Interviewer: The starting design is a 116-residue nanobody against 5-carboxymethyl-2-hydroxymuconate isomerase from Alcaligenaceae.

The nanobody: QLQLVESGGGLVQAGGSLRLSCTASGSLGGAGWFRQGPGKEREFVAYINSDGSYTYYADSVKGRFTISRDNAKNTLYLQMNSLKSEDTAVYYCAARPLGARYGWVWGKGTRVTVSS

The target: MPVIKAFVSSPLLADAPLAALGAATERACVDLLGAQAAQVQMVVVAAHAVPRGCPVYLEVQFRRNERRGAEVVARFMDVMEGALDACFGAVPRIRCFSEDQDFLHARN

The two are predicted to dock like this:
């Protein structure tokens, strides 16, 4: 169950194609991470002030498993970089956190 | 300031092909094509990263359109095949200057009309 948070400097959100970003994100999670589409959640958060040099930050959390090794995660980050750049016109900072099953508790 | 000029638009019959070009006044980072159909909001079409190693397409054009770039010529291309009336739009090139982390620069657009 991947959780995807995109923190975006507020001016970049104007007229951004968020529907296309959502579709690309869902496909990447299904095709690369083996997620079920209904369990993919992406939230885009307007940020007031952004650290120097990077107005888009993507944080991704998912459970570790054998399908989600380093090579797959690197490819997932490549896809997400392209999707975010296409959507916001900015190279994002991306951090993926692959969590042990015991450290990621979920409801609903 | 980076300047982008699109060319290659025109009238084409459904099922036909057209190639758009976008020539930049300087080196480009990430780049893409967008379009705005009559009465519609501008929509994403295709994206290519700075070295061309990664491309991305809207679902509506996958398999029919191909984005490419020639960095020696500071030029972006969109090959459009199997055109449909729904592809009728003004097509915009957008790109960042190489080395810039954000800030799309937009061309003025080139009109593509697909007749049935």
């Amino acid at each position: 169950m991947p959780v995807i948070k995109a923190f975006v400097s507020s001016p970049l959100l104007a007229d951004a194609p968020l529907a296309a970003l959502g579709a690309a994100t869902e496909r990447a999670c299904v095709d690369l991470l083996g997620a079920q589409a209904a369990q993919v959640q992406m939230v885009v958060v307007a940020a007031h002030a952004v650290p120097r040099g990077c107005p888009v930050y993507l944080e991704v959390q998912f459970r570790r498993n054998e399908r989600r090794g380093a090579e797959v995660v690197a490819r997932f980050m490549d896809v997400m970089e392209g999707a975010l750049d296409a959507c916001f016109g900015a190279v994002p900072r991306i951090r993926c956190f692959s969590e042990d099953q015991d450290f990621l508790h979920a409801r609903n | 300031q980076l300047q982008l000029v699109e060319s290659g638009g025109g009238l084409v019959q459904a099922g036909g092909s057209l190639r758009l070009s976008c020539t930049a006044s300087g080196s480009l980072g990430g780049a893409g094509w967008f379009r705005q159909g009559p009465g519609k909001e501008r929509e994403f079409v295709a994206y290519i990263n700075s070295d061309g190693s990664y491309t991305y397409y809207a679902d509506s054009v996958k398999g029919r359109f191909t984005i490419s770039r020639d960095n020696a010529k500071n030029t972006l291309y969109l090959q459009m095949n199997s055109l449909k009336s729904e592809d009728t739009a003004v097509y915009y090139c957008a790109a960042r200057p190489l080395g810039a982390r954000y800030g799309w620069v937009w061309g003025k657009g080139t009109r593509v009309t697909v007749s049935s």

How does it sit on the target?

Designer: The prediction doesn't settle on a position for it. None of these binders has been made or tested; structures and binding effects alike are computed. Numbering is sequential along each chain, with no antibody scheme.

Interviewer: Which way do Y54N and R96L together shift affinity?

Designer: Downward; affinity likely drops. The binder gives up an aromatic ring and a positive charge, but neither version docks reliably, so contacts can't explain it. The start remains the running best.

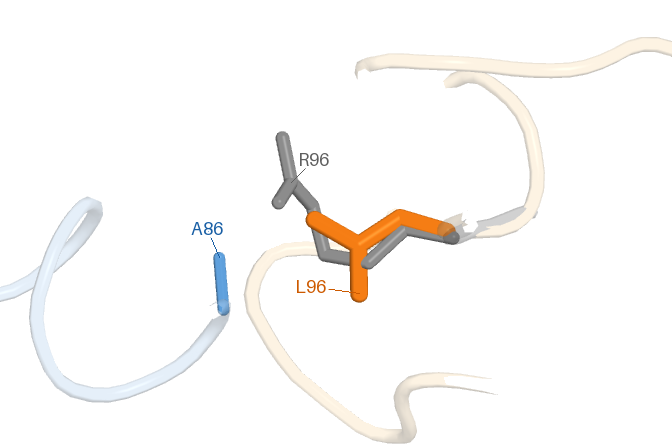
R96L near target A86, with the old binder laid onto the new pose, the old side chain gray, the new one orange and the target blue. Only one of the repeated predictions is pictured each time, with dashes for its possible hydrogen bonds; the discussion ignores those that don't recur across predictions.

Interviewer: Is R96M alone likely to harm binding?

Designer: Yes, likely harmful. Methionine keeps much of arginine's length without the charge, but there is still no trustworthy interface to interpret. R96 stays.

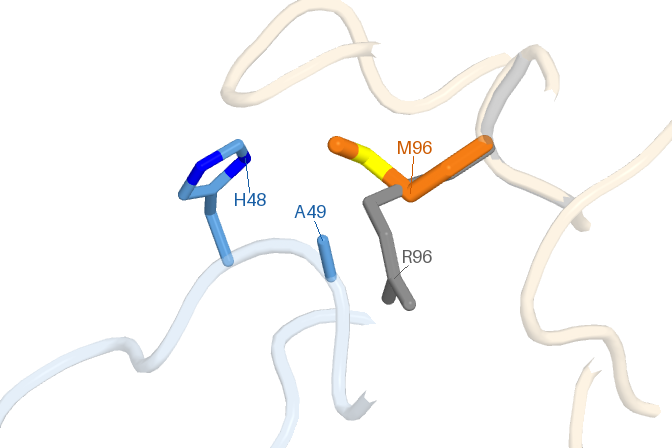
R96M near target H48 and A49, with the old binder laid onto the new pose.

Interviewer: How would Y54R with R101L change the interaction?

Designer: It is predicted to weaken it. The placement remains uncertain, so the cause is unclear, and neither substitution is kept.

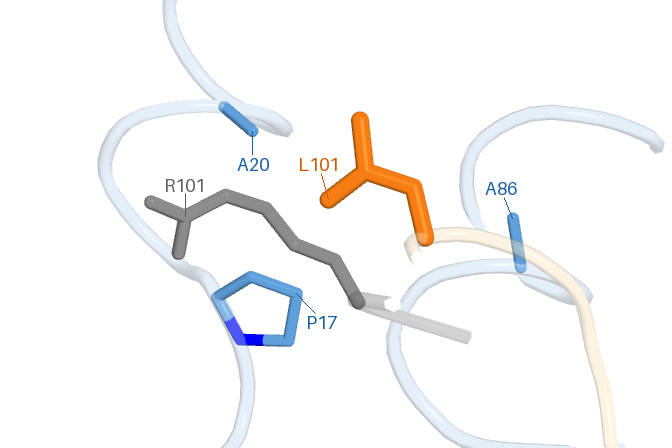
R101L near target P17, A20 and A86, with the old binder laid onto the new pose.

Interviewer: In which direction does Y56L move affinity?

Designer: Sharply upward, by prediction. The binder now has a defined position, with its L56 against target A86 in a helix. The target's helices here are rich in small residues, and leucine may fit against them where the larger tyrosine cannot. This becomes the running best.

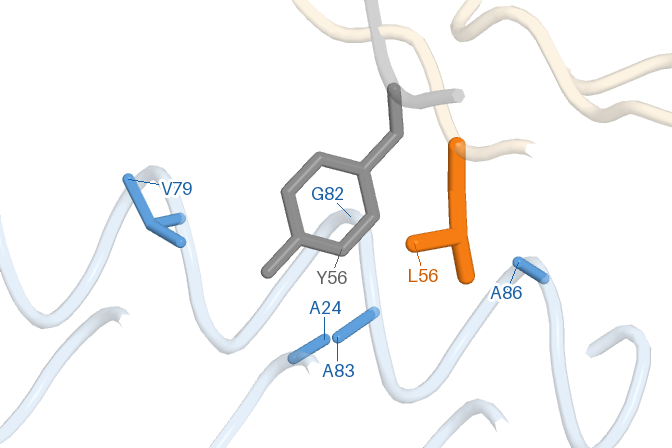
Y56L with target A24, V79, G82, A83 and A86.

Interviewer: Is G30H likely to hurt?

Designer: Yes, it likely does. Binder G30 only grazes target D85, while histidine rests against it. Binder L56 also meets target A83, binder D59 forms a salt bridge with target R27, and binder G103 makes a backbone hydrogen bond with target G89. These gains don't explain the decline. G30 stays.

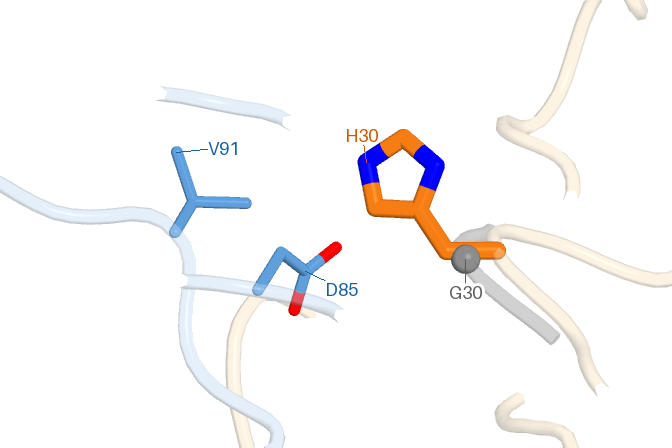
G30H with target D85 and V91.

Interviewer: What would N49R do to the interaction?

Designer: It is expected to strengthen it. Binder N49 has no lasting contact, whereas arginine forms a salt bridge with target D78 and a hydrogen bond to its backbone. The longer, positive side chain probably reaches an acidic site that asparagine cannot. R49 joins the running best.

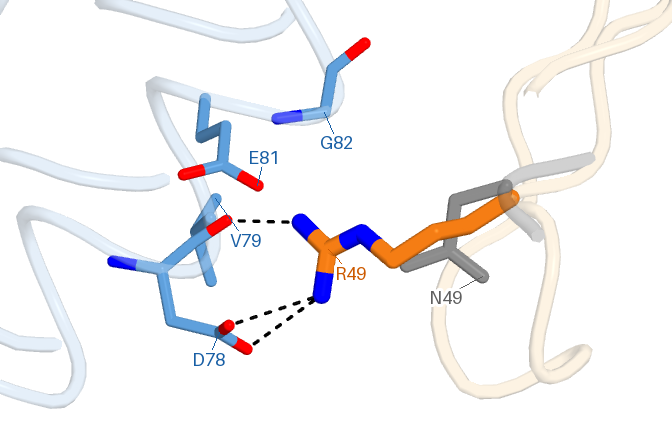
N49R with target D78, V79, E81 and G82.

Interviewer: Which way does affinity go with P97A and G99S?

Designer: Upward; it likely rises. Neither position holds a contact before or after, but binder R96 now lies against target G89, and binder W104 against target A86 and F88. Replacing proline and glycine changes the shapes a backbone can take, so the loop may seat its other residues better. Both carry forward, their contributions unseparated.

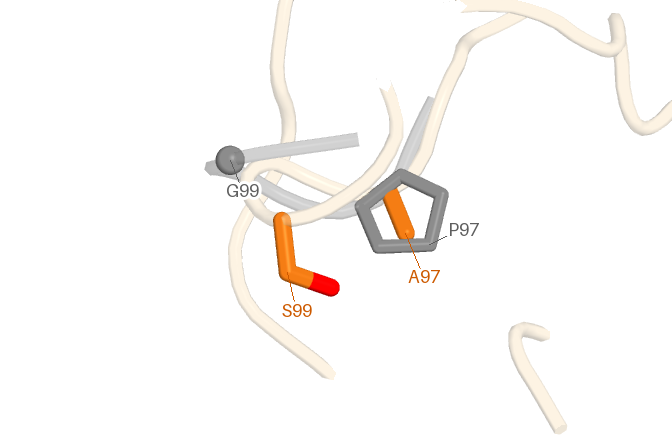
P97A and G99S, with no target residue close enough to draw.

Interviewer: Are R49W and W104F together likely to be harmful?

Designer: Yes, likely very harmful. Tryptophan at binder 49 touches target D78 and E81 but loses arginine's salt bridge and hydrogen bond. Phenylalanine at binder 104 keeps target G89 but lets go of A86 and F88. Target A83 also trades binder Y54 for L56. Either substitution could be responsible, and neither is kept.

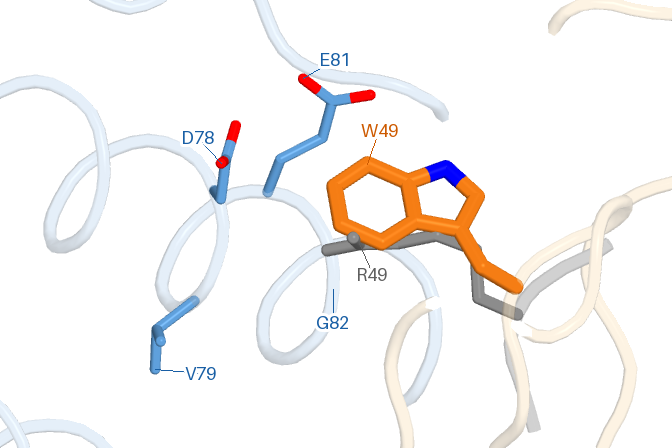
R49W with target D78, V79, E81 and G82.

Interviewer: How would G103N change the interaction?

Designer: It would likely weaken it. In the running best, binder G103 makes a backbone hydrogen bond with target G89, which asparagine only brushes. Binder R96 also loses target G89, and binder W104 loses target F88. Glycine may permit a loop shape that supports those contacts, and it stays.

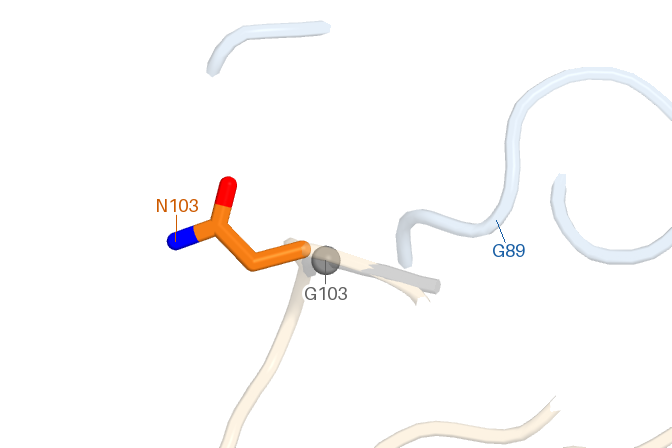
G103N with target G89.

Interviewer: Where does Y54H take affinity?

Designer: Steeply downward, in the prediction. Binder Y54 lies across target V79, G82 and A83, while histidine instead touches and hydrogen-bonds to target D78. That bond apparently can't replace a broad ring covering the helix where glycine leaves it exposed. Y54 stays.

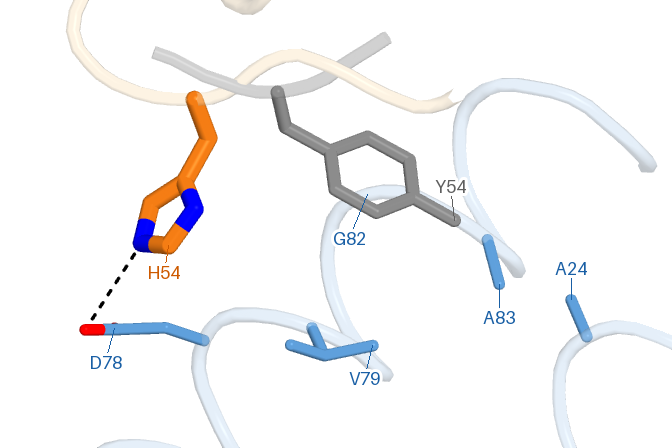
Y54H with target A24, D78, V79, G82 and A83.

Interviewer: Is L56D likely to damage binding?

Designer: Yes, likely so. Binder L56, which by now rests on target A24, gives way to an aspartate that pairs with target R27. The salt bridge probably doesn't repay the lost nonpolar contact and the cost of drawing a charge out of water. L56 stays.

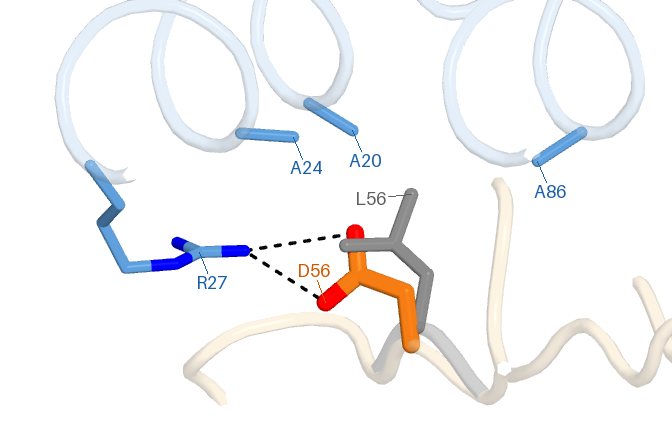
L56D with target A20, A24, R27 and A86.

Interviewer: How would Y47F with L56I affect the interaction?

Designer: It is predicted to weaken it greatly. In the running best, binder Y47 covers target G82, D85 and A86 and hydrogen-bonds to that aspartate, while binder L56 meets target A24. The variant has no dependable placement. The missing hydroxyl or isoleucine's branching near the backbone could be the cause, but this trial can't separate them. Neither is kept.

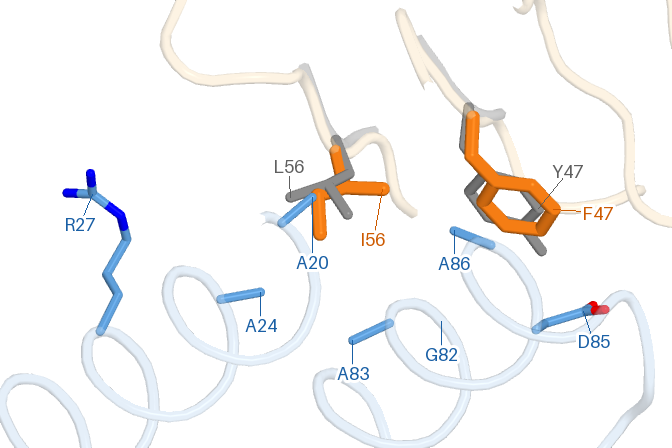
Y47F and L56I with target A20, A24, R27, G82, A83, D85 and A86.

Interviewer: Which way do L56V and Y102L shift affinity?

Designer: Downward; affinity likely drops a long way. Beforehand, binder L56 touches target A24, and binder Y102 sits against P55 and A90 in the target's loops. Afterward the binder no longer docks convincingly. Both replacements are smaller and may fall short of those surfaces, though neither can be singled out. The running best stands.

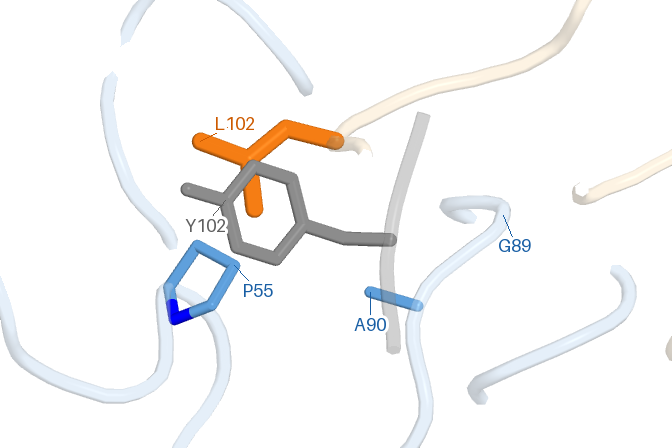
Y102L with target P55, G89 and A90, the variant laid onto the earlier design's pose.

Interviewer: Is R49G with W104R likely to be harmful?

Designer: No, likely neutral. Glycine gives up binder R49's hold on target D78. Binder W104 lies against target A86, F88 and G89, whereas arginine keeps G89 and hydrogen-bonds to the backbone of target A86 and C87. Binder F34 gains target P17, and binder G103 loses its bond to target G89. Gains and losses may cancel, and the running best is unchanged.

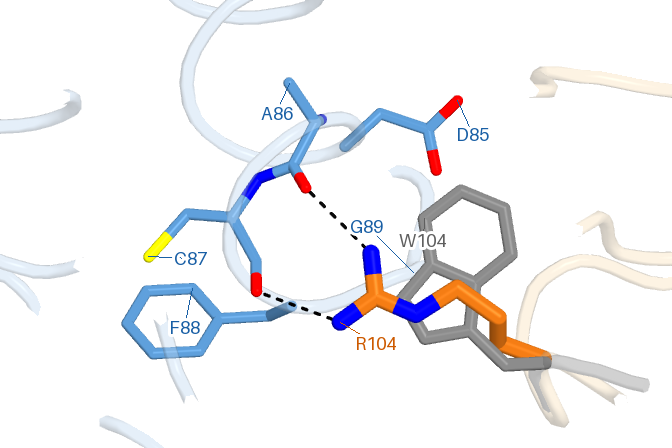
W104R with target D85, A86, C87, F88 and G89.

Interviewer: What would R96P and G103R do to the interaction?

Designer: They would likely weaken it severely. Binder R96 has a salt bridge with target D85 and touches target G89, whose backbone bonds to binder G103. The variant finds no reliable position. Proline removes a charge, and both substitutions restrict the backbone, so either might disrupt the loop. Neither carries forward.

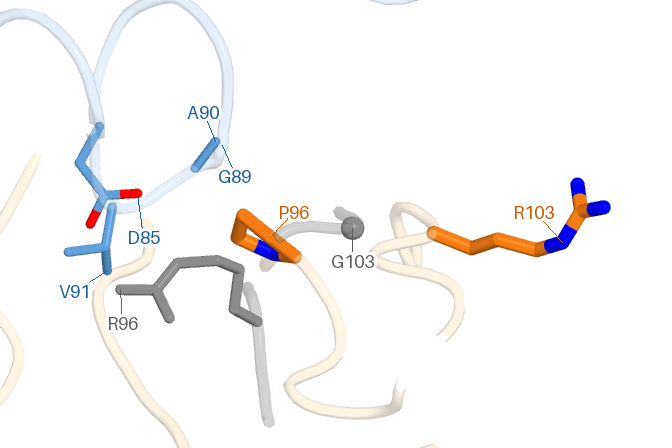
R96P and G103R with target D85, G89, A90 and V91, the variant laid onto the earlier design's pose.

Interviewer: In which direction do S50W and W104R move affinity?

Designer: Upward; affinity likely rises. Binder position 50 has no persistent contact either way. Binder R104 touches target F88 and G89 as tryptophan does, and trades packing against target A86 for hydrogen bonds to the backbone of A86 and C87. Arginine plausibly suits the free carbonyls at this helix end. Binder F34 gains target P17, while binder R96 and G103 lose their contact and bond with target G89.

Binder R49 is retained here, which may be why this pair fares better than R49G with W104R, but an indirect effect of W50 is possible. Both substitutions enter the running best.

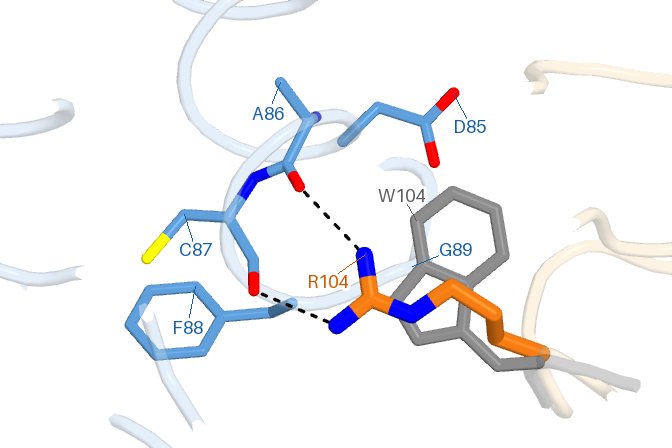
W104R with target D85, A86, C87, F88 and G89.

Interviewer: Which design is best overall?

Designer: The one carrying N49R, S50W, Y56L, P97A, G99S and W104R. It is predicted to bind far better than the start, with a confidently modelled interface.

Its sequence: QLQLVESGGGLVQAGGSLRLSCTASGSLGGAGWFRQGPGKEREFVAYIRWDGSYTLYADSVKGRFTISRDNAKNTLYLQMNSLKSEDTAVYYCAARALSARYGRVWGKGTRVTVSS

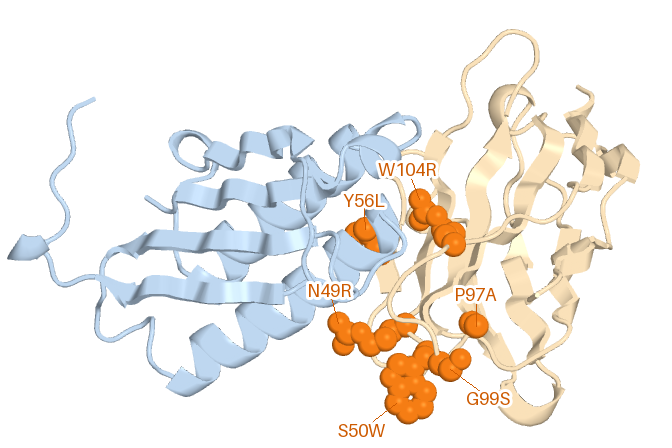
The whole final complex, with the target pale blue, the binder pale orange and the side chains that differ from the start as orange spheres.

Interviewer: What does this target want from a binder?

Designer: The predictions favor nonpolar and aromatic side chains fitted against the small residues of its helices. That means binder L56 on target A24, binder Y54 on target V79, G82 and A83, and binder Y47 on target G82, D85 and A86. Binder F34 and F44 cover target P17, and binder Y102 meets target G53, P55 and A90.

Around that core, they favor complementary charges: binder R49, R96 and R42 pair with target D78, D85 and D15 respectively. Binder D59 pairs with target R27, although binder K62 puts a like charge nearby. The target's backbone offers hydrogen bonds too, at A86 and C87 for binder R104 and at V91 for binder R101. Among these positions, single substitutions most directly support leucine at 56, tyrosine at 54 and arginine at 49 and 96. In the binder's long loop, the predictions also favor G103, and A97 with S99.

They disfavor tyrosine or aspartate at binder 56, histidine at 30 or 54, and asparagine at 103. Even a conservative pair such as Y47F with L56I can undo the modelled interface, and a new polar bond in place of nonpolar packing is predicted to be a poor trade at binder 54 and 56.